# Mutations at the interface of an antibody Fv and a celeriac lipid-transfer protein

The target was non-specific lipid-transfer protein 2 from *Apium graveolens* var. *rapaceum*.

Target sequence: ATCSAVQLSPCLAAITKNTPPSAACCNKLKEQKPCLCGYLKDPNLKNYVNSPGARKTASSCGVALKC

Starting Fv, numbered sequentially along each chain: VH: QVQLVQSGAEVKKPGSSVKVSCKASGGTLTYAAVGWVRQAPGQGLEWVGSVFPIFAYINYARKFQGRVTITADKSSNIAYMELTSLRFEDTAVYYCARDTQVVSESSDYYGDFTMDVWGQGTTVTVSS VL: QSALTQPPSASGSPGQSVTISCTGTYNDVGDDIYVSWYQQHAGKVPKLMIFETDKRPSGVPDRFSGSKSGNTASLTVSGLQAEDEADYYCSSYDDNTDTTVFGGGTKLTVL

Folding the sequences together gives this model.
Amino acid sequence: ATCSAVQLSPCLAAITKNTPPSAACCNKLKEQKPCLCGYLKDPNLKNYVNSPGARKTASSCGVALKC
Amino acid sequence: QVQLVQSGAEVKKPGSSVKVSCKASGGTLTYAAVGWVRQAPGQGLEWVGSVFPIFAYINYARKFQGRVTITADKSSNIAYMELTSLRFEDTAVYYCARDTQVVSESSDYYGDFTMDVWGQGTTVTVSS
Amino acid sequence: QSALTQPPSASGSPGQSVTISCTGTYNDVGDDIYVSWYQQHAGKVPKLMIFETDKRPSGVPDRFSGSKSGNTASLTVSGLQAEDEADYYCSSYDDNTDTTVFGGGTKLTVL
Repeated sequence: ATCSAVQLSPCLAAITKNTPPSAACCNKLKEQKPCLCGYLKDPNLKNYVNSPGARKTASSCGVALKC
Repeated sequence: QVQLVQSGAEVKKPGSSVKVSCKASGGTLTYAAVGWVRQAPGQGLEWVGSVFPIFAYINYARKFQGRVTITADKSSNIAYMELTSLRFEDTAVYYCARDTQVVSESSDYYGDFTMDVWGQGTTVTVSS
Repeated sequence: QSALTQPPSASGSPGQSVTISCTGTYNDVGDDIYVSWYQQHAGKVPKLMIFETDKRPSGVPDRFSGSKSGNTASLTVSGLQAEDEADYYCSSYDDNTDTTVFGGGTKLTVL
């Protein structure tokens, strides 16, 4: 899969505003599983992917957000 | 500490356009959303739209859809809001604000994202 | 009209508590959707007072507190002081329209 921050845009409301994740968000997170560890280690993305909102979103979608 | 500095006041005629800039100093806008909020004289706060540069995400209030363009230049650390086909009721103070992670009073709290840093505002007056 | 309903005014005497309500729908105040509150003194820029419904940024006195029940969020200002006289706005994300919304604002007067 292509790994870039743009791929996570369907999840922005859930991550930043604590809304329930949409189906599009959950599907994108599942598709992006190989990229997630890279996002977690990226100092430019850590405020978003290591936030409480991101962890709640991943949990709601059944996706592990870990390295 | 991050500060947002906006461009100066503008006086415009109906039907024209205005472009307001918002430059961050002491930090970057690349990894934060920038929201635009306006306030007409004697009125409340009204969200205009937001840009999230790193995610290539832009969203506008329905009221402004078709008349507003919000952009960000990552290299210059400046966000812009352009409003076209100006009307008398567009007279307002226009604020930019950074929508980013907020730290609570307790160091044990990991805050979520909201508008914690505001620019000084740009007064746009539409008159003939 | 704003998407979030606030009373247009509220008042209290020094030392009292005042609660300002912010009522929306399931899609903007209900469920787990976060509500924030902003204070604006006359002629000044807004200042964030409450985020994530009930949390205070550093530097905001603990006499400001937030809560939510059903589709109504509340800002409570206890131990009211003269400097608390200002306009207060709630804000949230409307999940149905994918937009940020503000309340109409409440002018708090300290008697």

All structures and effects on binding described here were computed, not measured.

## The VH loops and the surface around target L12 and Y48

The first variant carried VH V102->Y, at a CDR-H3 position with no stable contact to the target. It was predicted to weaken binding. The complex could not be modelled reliably, so the cause remained unclear, and the starting design stayed the current lead.

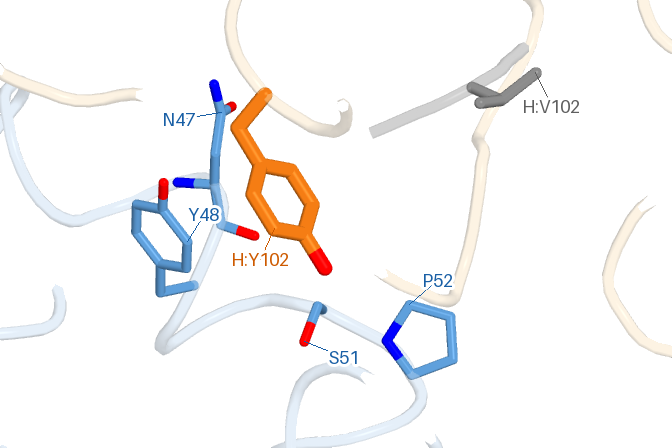
VH V102->Y overlaid on the earlier pose near target N47, Y48, S51 and P52, with the old side chain gray, the new one orange and target residues blue. Each close-up shows one of several predicted models, with close polar atoms joined by dashes; the discussion ignores those that don't recur across predictions.

VH F52->L was paired with VL I33->N. The phenylalanine had rested against target L12, T16 and Y48, and the isoleucine against target T19. The modelled interaction got weaker, and no dependable pose emerged. Both mutations reduced nonpolar surface, but their effects could not be separated.

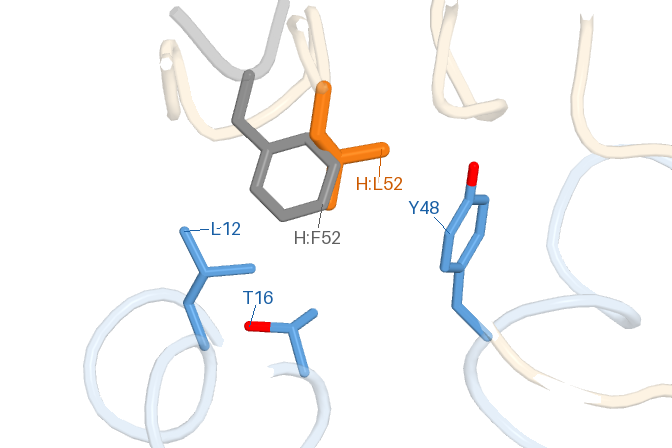
VH F52->L beside target L12, T16 and Y48.

VH F55->W enlarged a CDR-H2 ring that lay among target A5, L12 and Y48. This mutation was predicted to be deleterious. The placement of the Fv became uncertain, possibly because an indole was too bulky for that hydrophobic patch.

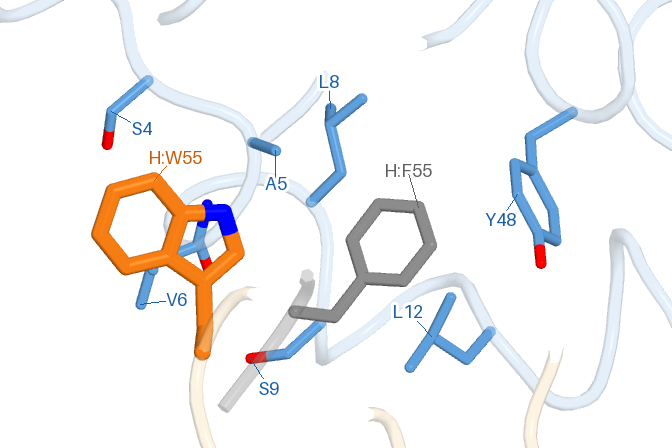
VH F55->W overlaid on the earlier pose near target A5, L8, L12 and Y48.

VH F55->L removed the same ring, while VH D99->Y replaced an aspartate that formed a salt bridge with target K17. The pair was inferior by the score. No trustworthy structure resulted, and lost aromatic packing or lost charge pairing could each have been responsible.

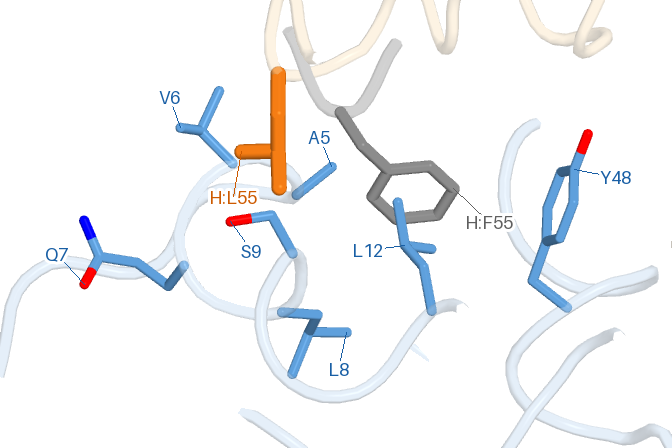
VH F55->L overlaid on the earlier pose near target A5, L8, L12 and Y48.

Another variant combined VH F55->V, VH F113->A and VL I33->W. Besides the ring at the hydrophobic patch, it altered the VH F113 contact with target T16 and Y48 and the VL I33 contact with target T19. It was predicted to bind more weakly. The geometry was unresolved, although shrinking both phenylalanines plausibly left target Y48 poorly covered.

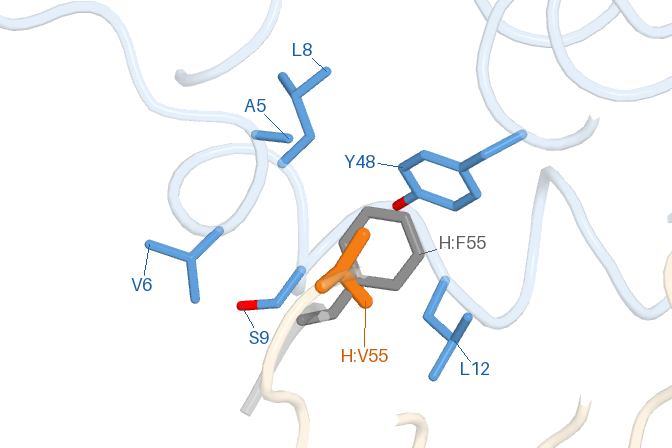
VH F55->V beside target A5, L8, L12 and Y48.

On its own, VH F113->S put a small polar group in place of the ring touching target T16 and Y48. It was predicted to weaken binding and gave no reliable pose. The starting design appeared to depend on this CDR-H3 ring.

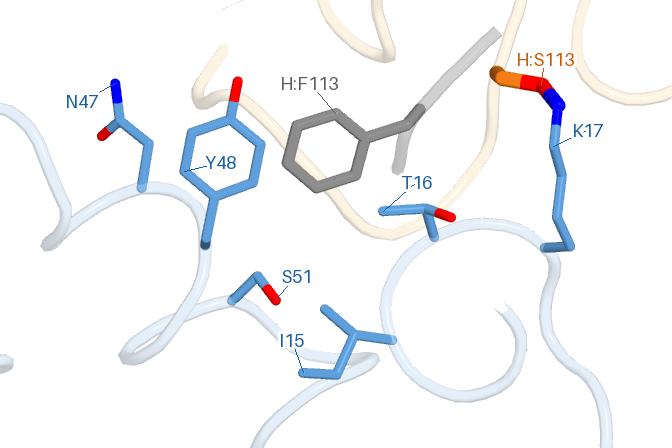
VH F113->S beside target T16, K17 and Y48.

VH Y57->T and VH T114->I changed a tyrosine lying against target L12 and a threonine that only grazed target K17. The modelled interaction weakened. New contacts could not be assigned, but threonine at VH 57 may have been too short to cover the leucine.

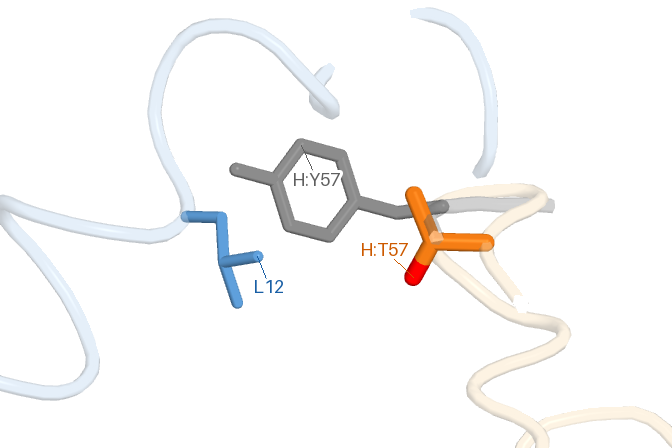
VH Y57->T beside target L12.

VH F52->S removed the ring over target L12, T16 and Y48, and VH Y110->V removed one next to target N50. Together they were predicted to be deleterious, leaving the starting design as the current lead. Reduced packing was a plausible cause, though the complex was too uncertain to show it.

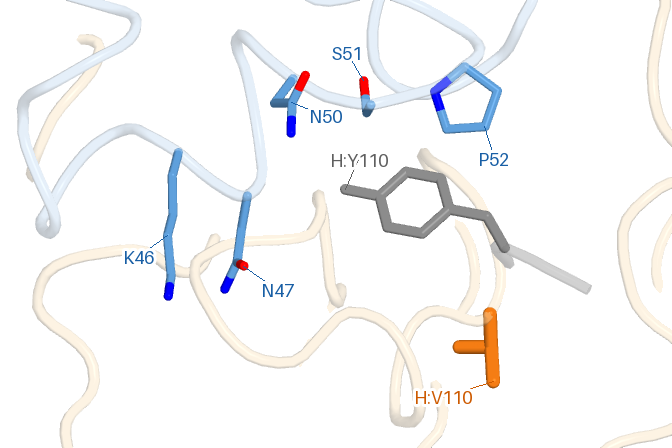
VH Y110->V overlaid on the earlier pose near target N47, N50 and P52.

## CDR-L3 and CDR-H3 around target K17 and N47

VH F52->I, again at the position facing target L12, T16 and Y48, was combined with VL Y93->W, where the tyrosine touched target A13, K17 and T19. This variant was predicted to bind far more tightly and became the current lead. VH I52 lay against target Y48 and VL W93 against target A13 and K17, while VH F113 lost its contacts with target T16 and Y48. The broad indole may have covered the alanine and the lysine's aliphatic stem better, and the isoleucine may have let the loops settle differently. Neither mutation was tested alone.

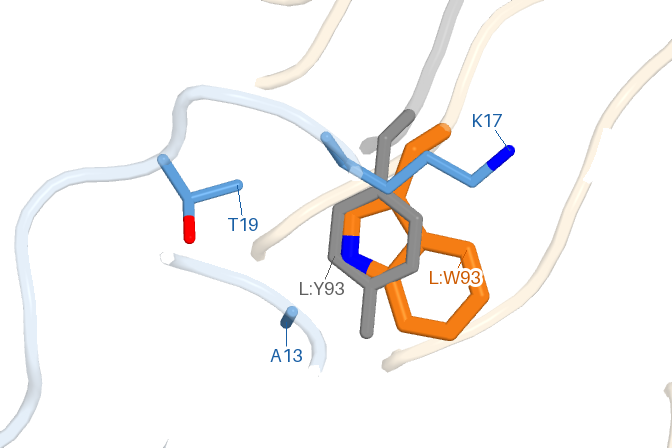
VL Y93->W beside target A13, K17 and T19.

On this background came VH Y57->M, VH D108->N and VH Y110->N. VH Y57 touched target L12, VH D108 had no persistent partner, and VH Y110 now lay against target N47 and Y48. The modelled interaction got much weaker, with no credible pose. Removing both aromatic rings seemed a likelier cause than neutralizing the unpaired aspartate.

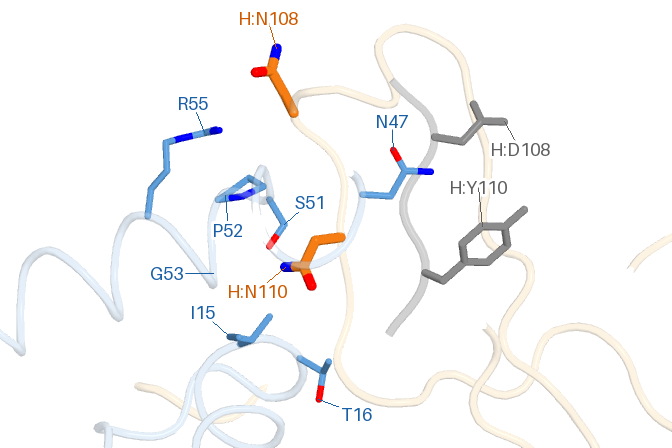
VH Y110->N and VH D108->N overlaid on the earlier pose near target T16, N47, S51 and P52.

The reversion VL W93->Y was made alongside VH S107->G and VH D112->S. The tryptophan had covered target A13 and K17, the serine had no regular contact, and the aspartate formed a salt bridge with target K17. The variant was inferior to the current lead by the score. VL Y93 touched target A13, K17 and T19, VH S112 only brushed target T16, and VL I33 left target T19. This was consistent with a preference for tryptophan, although the lost salt bridge or a more flexible loop could also have contributed.

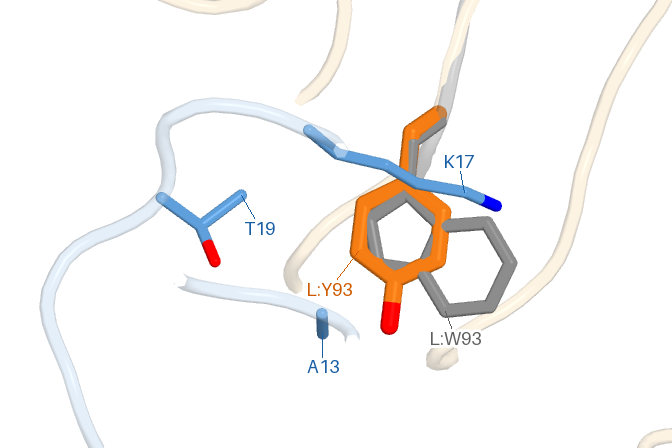
VL W93->Y beside target A13, K17 and T19.

VH Y57->L, VH D108->S and VH Y109->I replaced, respectively, the tyrosine on target L12, the unpaired aspartate and a tyrosine against target N47 and S51. They were predicted to weaken binding greatly. The Fv could not be placed with confidence, and the branched aliphatic groups may have substituted poorly for flat rings.

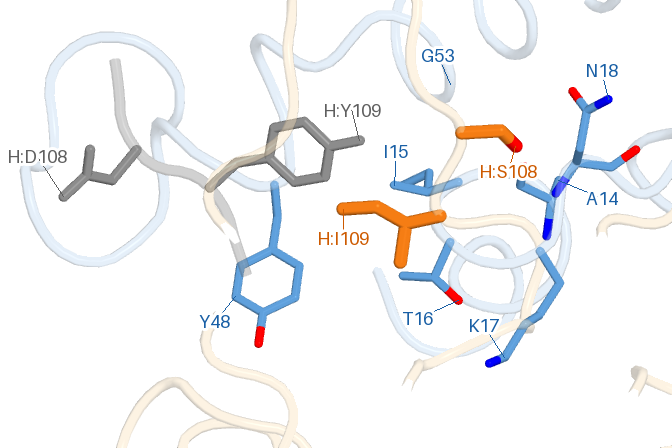
VH Y109->I and VH D108->S overlaid on the earlier pose near target T16, K17 and Y48.

## CDR-H2 and the surface around target L45

VH Y57->L was also paired with VL D95->N, changing residues that touched target L12 and T19, respectively. This variant was predicted to bind more weakly. Both new side chains kept those partners, but the pose shifted. VH Q101 met target N47, and VH F113 gained packing and a backbone hydrogen bond with target T16. Meanwhile VH F55 lost target L8 and L45, and VL I33 lost target T19. The gains apparently did not make up for the lost nonpolar packing.

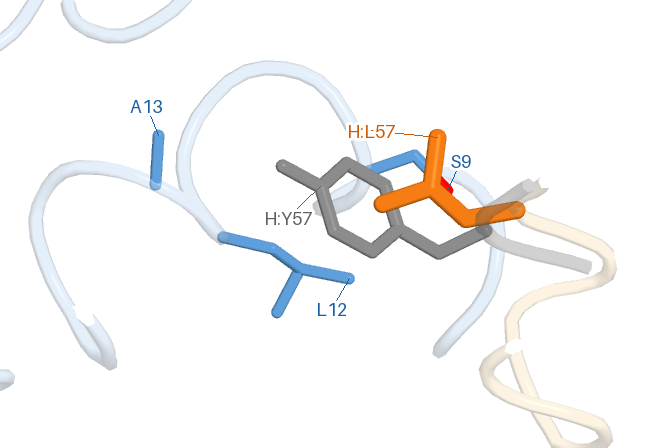
VH Y57->L beside target S9, L12 and A13.

VH I54->V trimmed one carbon from a side chain resting on target L45. The mutation was predicted to be beneficial and joined VH I52 and VL W93 in the current lead. Valine touched the same leucine, so the contacts did not explain the gain, though the smaller group may have fitted with less crowding.

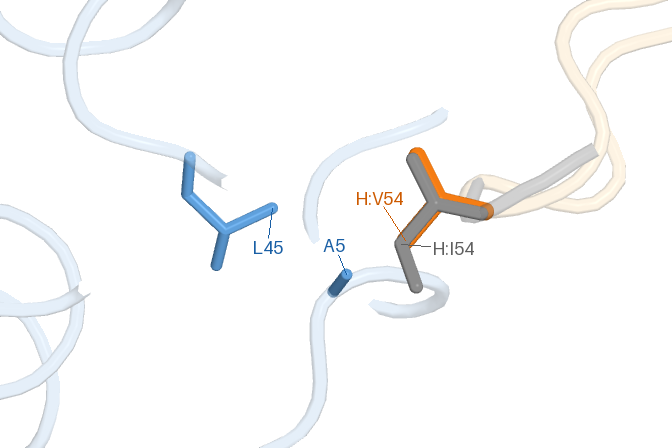
VH I54->V beside target A5 and L45.

## The CDR1 loops and CDR-H3 around target T16 and N44

VH Y31->K, VH D112->L and VL Y34->R were introduced together. VH Y31 had packed against and hydrogen-bonded to target N44, with a backbone hydrogen bond to target Y48. VL Y34 touched target K17 and N18, and VH D112 no longer had a stable partner. The variant was far inferior by the score. No reliable complex was obtained, but the ring losses and a new positive charge near target K17 were plausible causes.

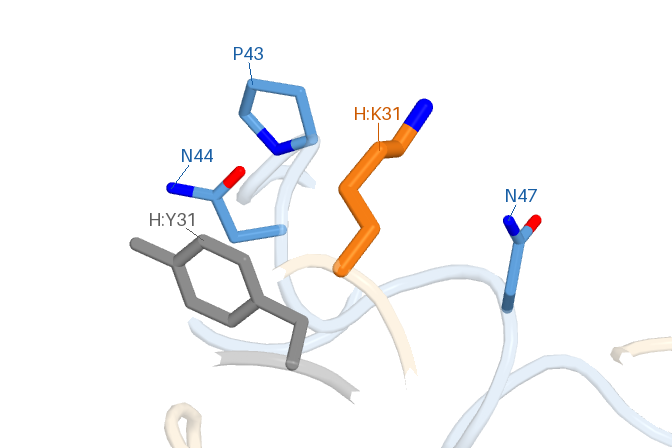
VH Y31->K beside target P43, N44 and N47.

VH V102->Y, VH S107->R and VH F113->E changed CDR-H3 residues that all lacked lasting contacts in the current lead. The modelled interaction got much stronger, and all three mutations were carried forward. VH Y102 lay against target T16, N47 and Y48, whereas VH R107 and VH E113 found no stable target partner. VH Y57 also gained a hydrogen bond to the backbone of target A13, and VL Y34 reached target T16. The new tyrosine offered the most direct explanation, yet alone it had been predicted to weaken the starting design. Any benefit probably depended on context, perhaps on VH F113 having vacated target T16 and Y48.

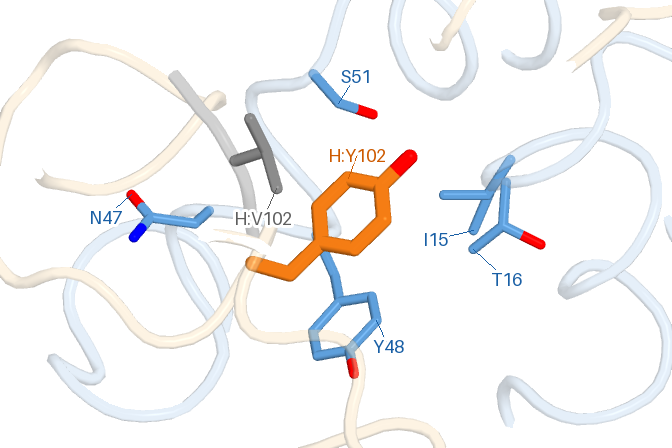
VH V102->Y near target T16, N47 and Y48, with the earlier binder overlaid on the new pose.

VH Y102->S removed that ring from target T16, N47 and Y48, and VL D95->L altered the residue beside target T19. The pair was predicted to weaken binding and was not retained. VL L95 still touched target T19, but VH S102 made no lasting contact, VH I52 lost target L12, and VL Y34 lost target T16. VH Q101 gained a hydrogen bond to target N47, and VH Y110 met target N47 and Y48. These contacts apparently did not replace the ring, although the VL mutation may have shared the cost.

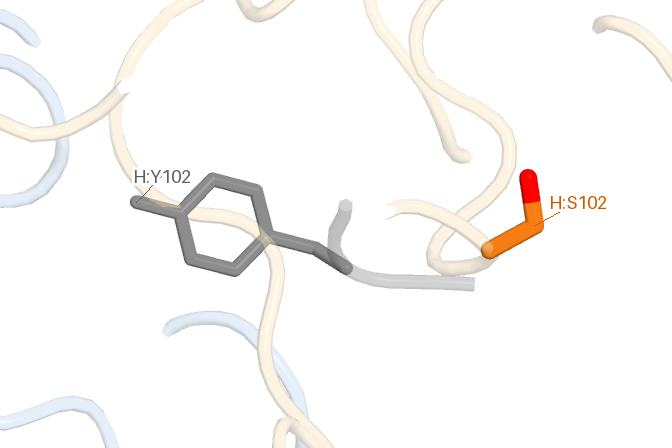
VH Y102->S with the earlier binder overlaid on the new pose and no target residue near enough to be drawn.

## The interface as a whole

The best design carried VH F52->I, I54->V, V102->Y, S107->R and F113->E, together with VL Y93->W. It was predicted to bind far more tightly than the starting Fv, and its interface was modelled with confidence.

Final sequence: VH: QVQLVQSGAEVKKPGSSVKVSCKASGGTLTYAAVGWVRQAPGQGLEWVGSVIPVFAYINYARKFQGRVTITADKSSNIAYMELTSLRFEDTAVYYCARDTQYVSESRDYYGDETMDVWGQGTTVTVSS VL: QSALTQPPSASGSPGQSVTISCTGTYNDVGDDIYVSWYQQHAGKVPKLMIFETDKRPSGVPDRFSGSKSGNTASLTVSGLQAEDEADYYCSSWDDNTDTTVFGGGTKLTVL

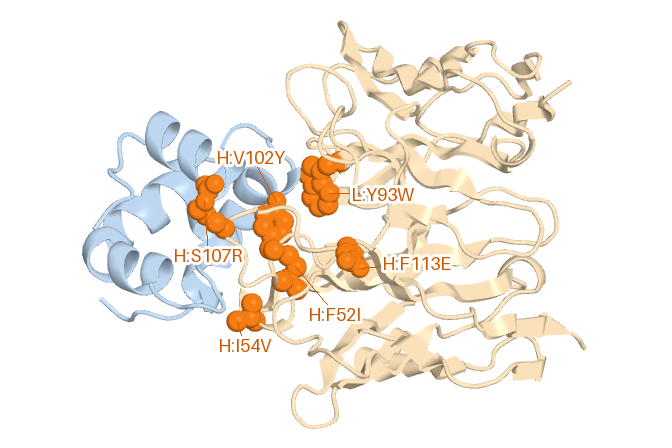
The final complex, with the target pale blue, the binder pale orange and side chains that differ from the start as orange spheres.

The predictions favored closely fitted nonpolar cover for the helical surface formed by target A5, L8, L12, L45 and Y48. In CDR-H2 this meant phenylalanine at VH 55, tyrosine at VH 57 and compact branched residues at VH 52 and 54. Only the gain from VH V54 was isolated.

Around this core, the predictions favored aromatic residues with polar groups: VH Y31 at target N44, VH Y109 at target S51 and P52, VL Y34 along target T16 to N18, and VL W93 over target A13, K17 and T19. VH Y102 suited target T16, N47 and Y48, but only in the company of other mutations. VL I33 and VL D95 flanked target T19, and the acidic VL D32, which was never varied, paired with target K56.

The predictions argued against enlarging or shrinking VH F55, replacing VH Y57, or exchanging the contacting tyrosines for small, aliphatic or basic residues, although most of that evidence came from combined mutations. They tolerated the removal of VH F113 only once it had left the target surface, in a design where another ring covered target T16 and Y48.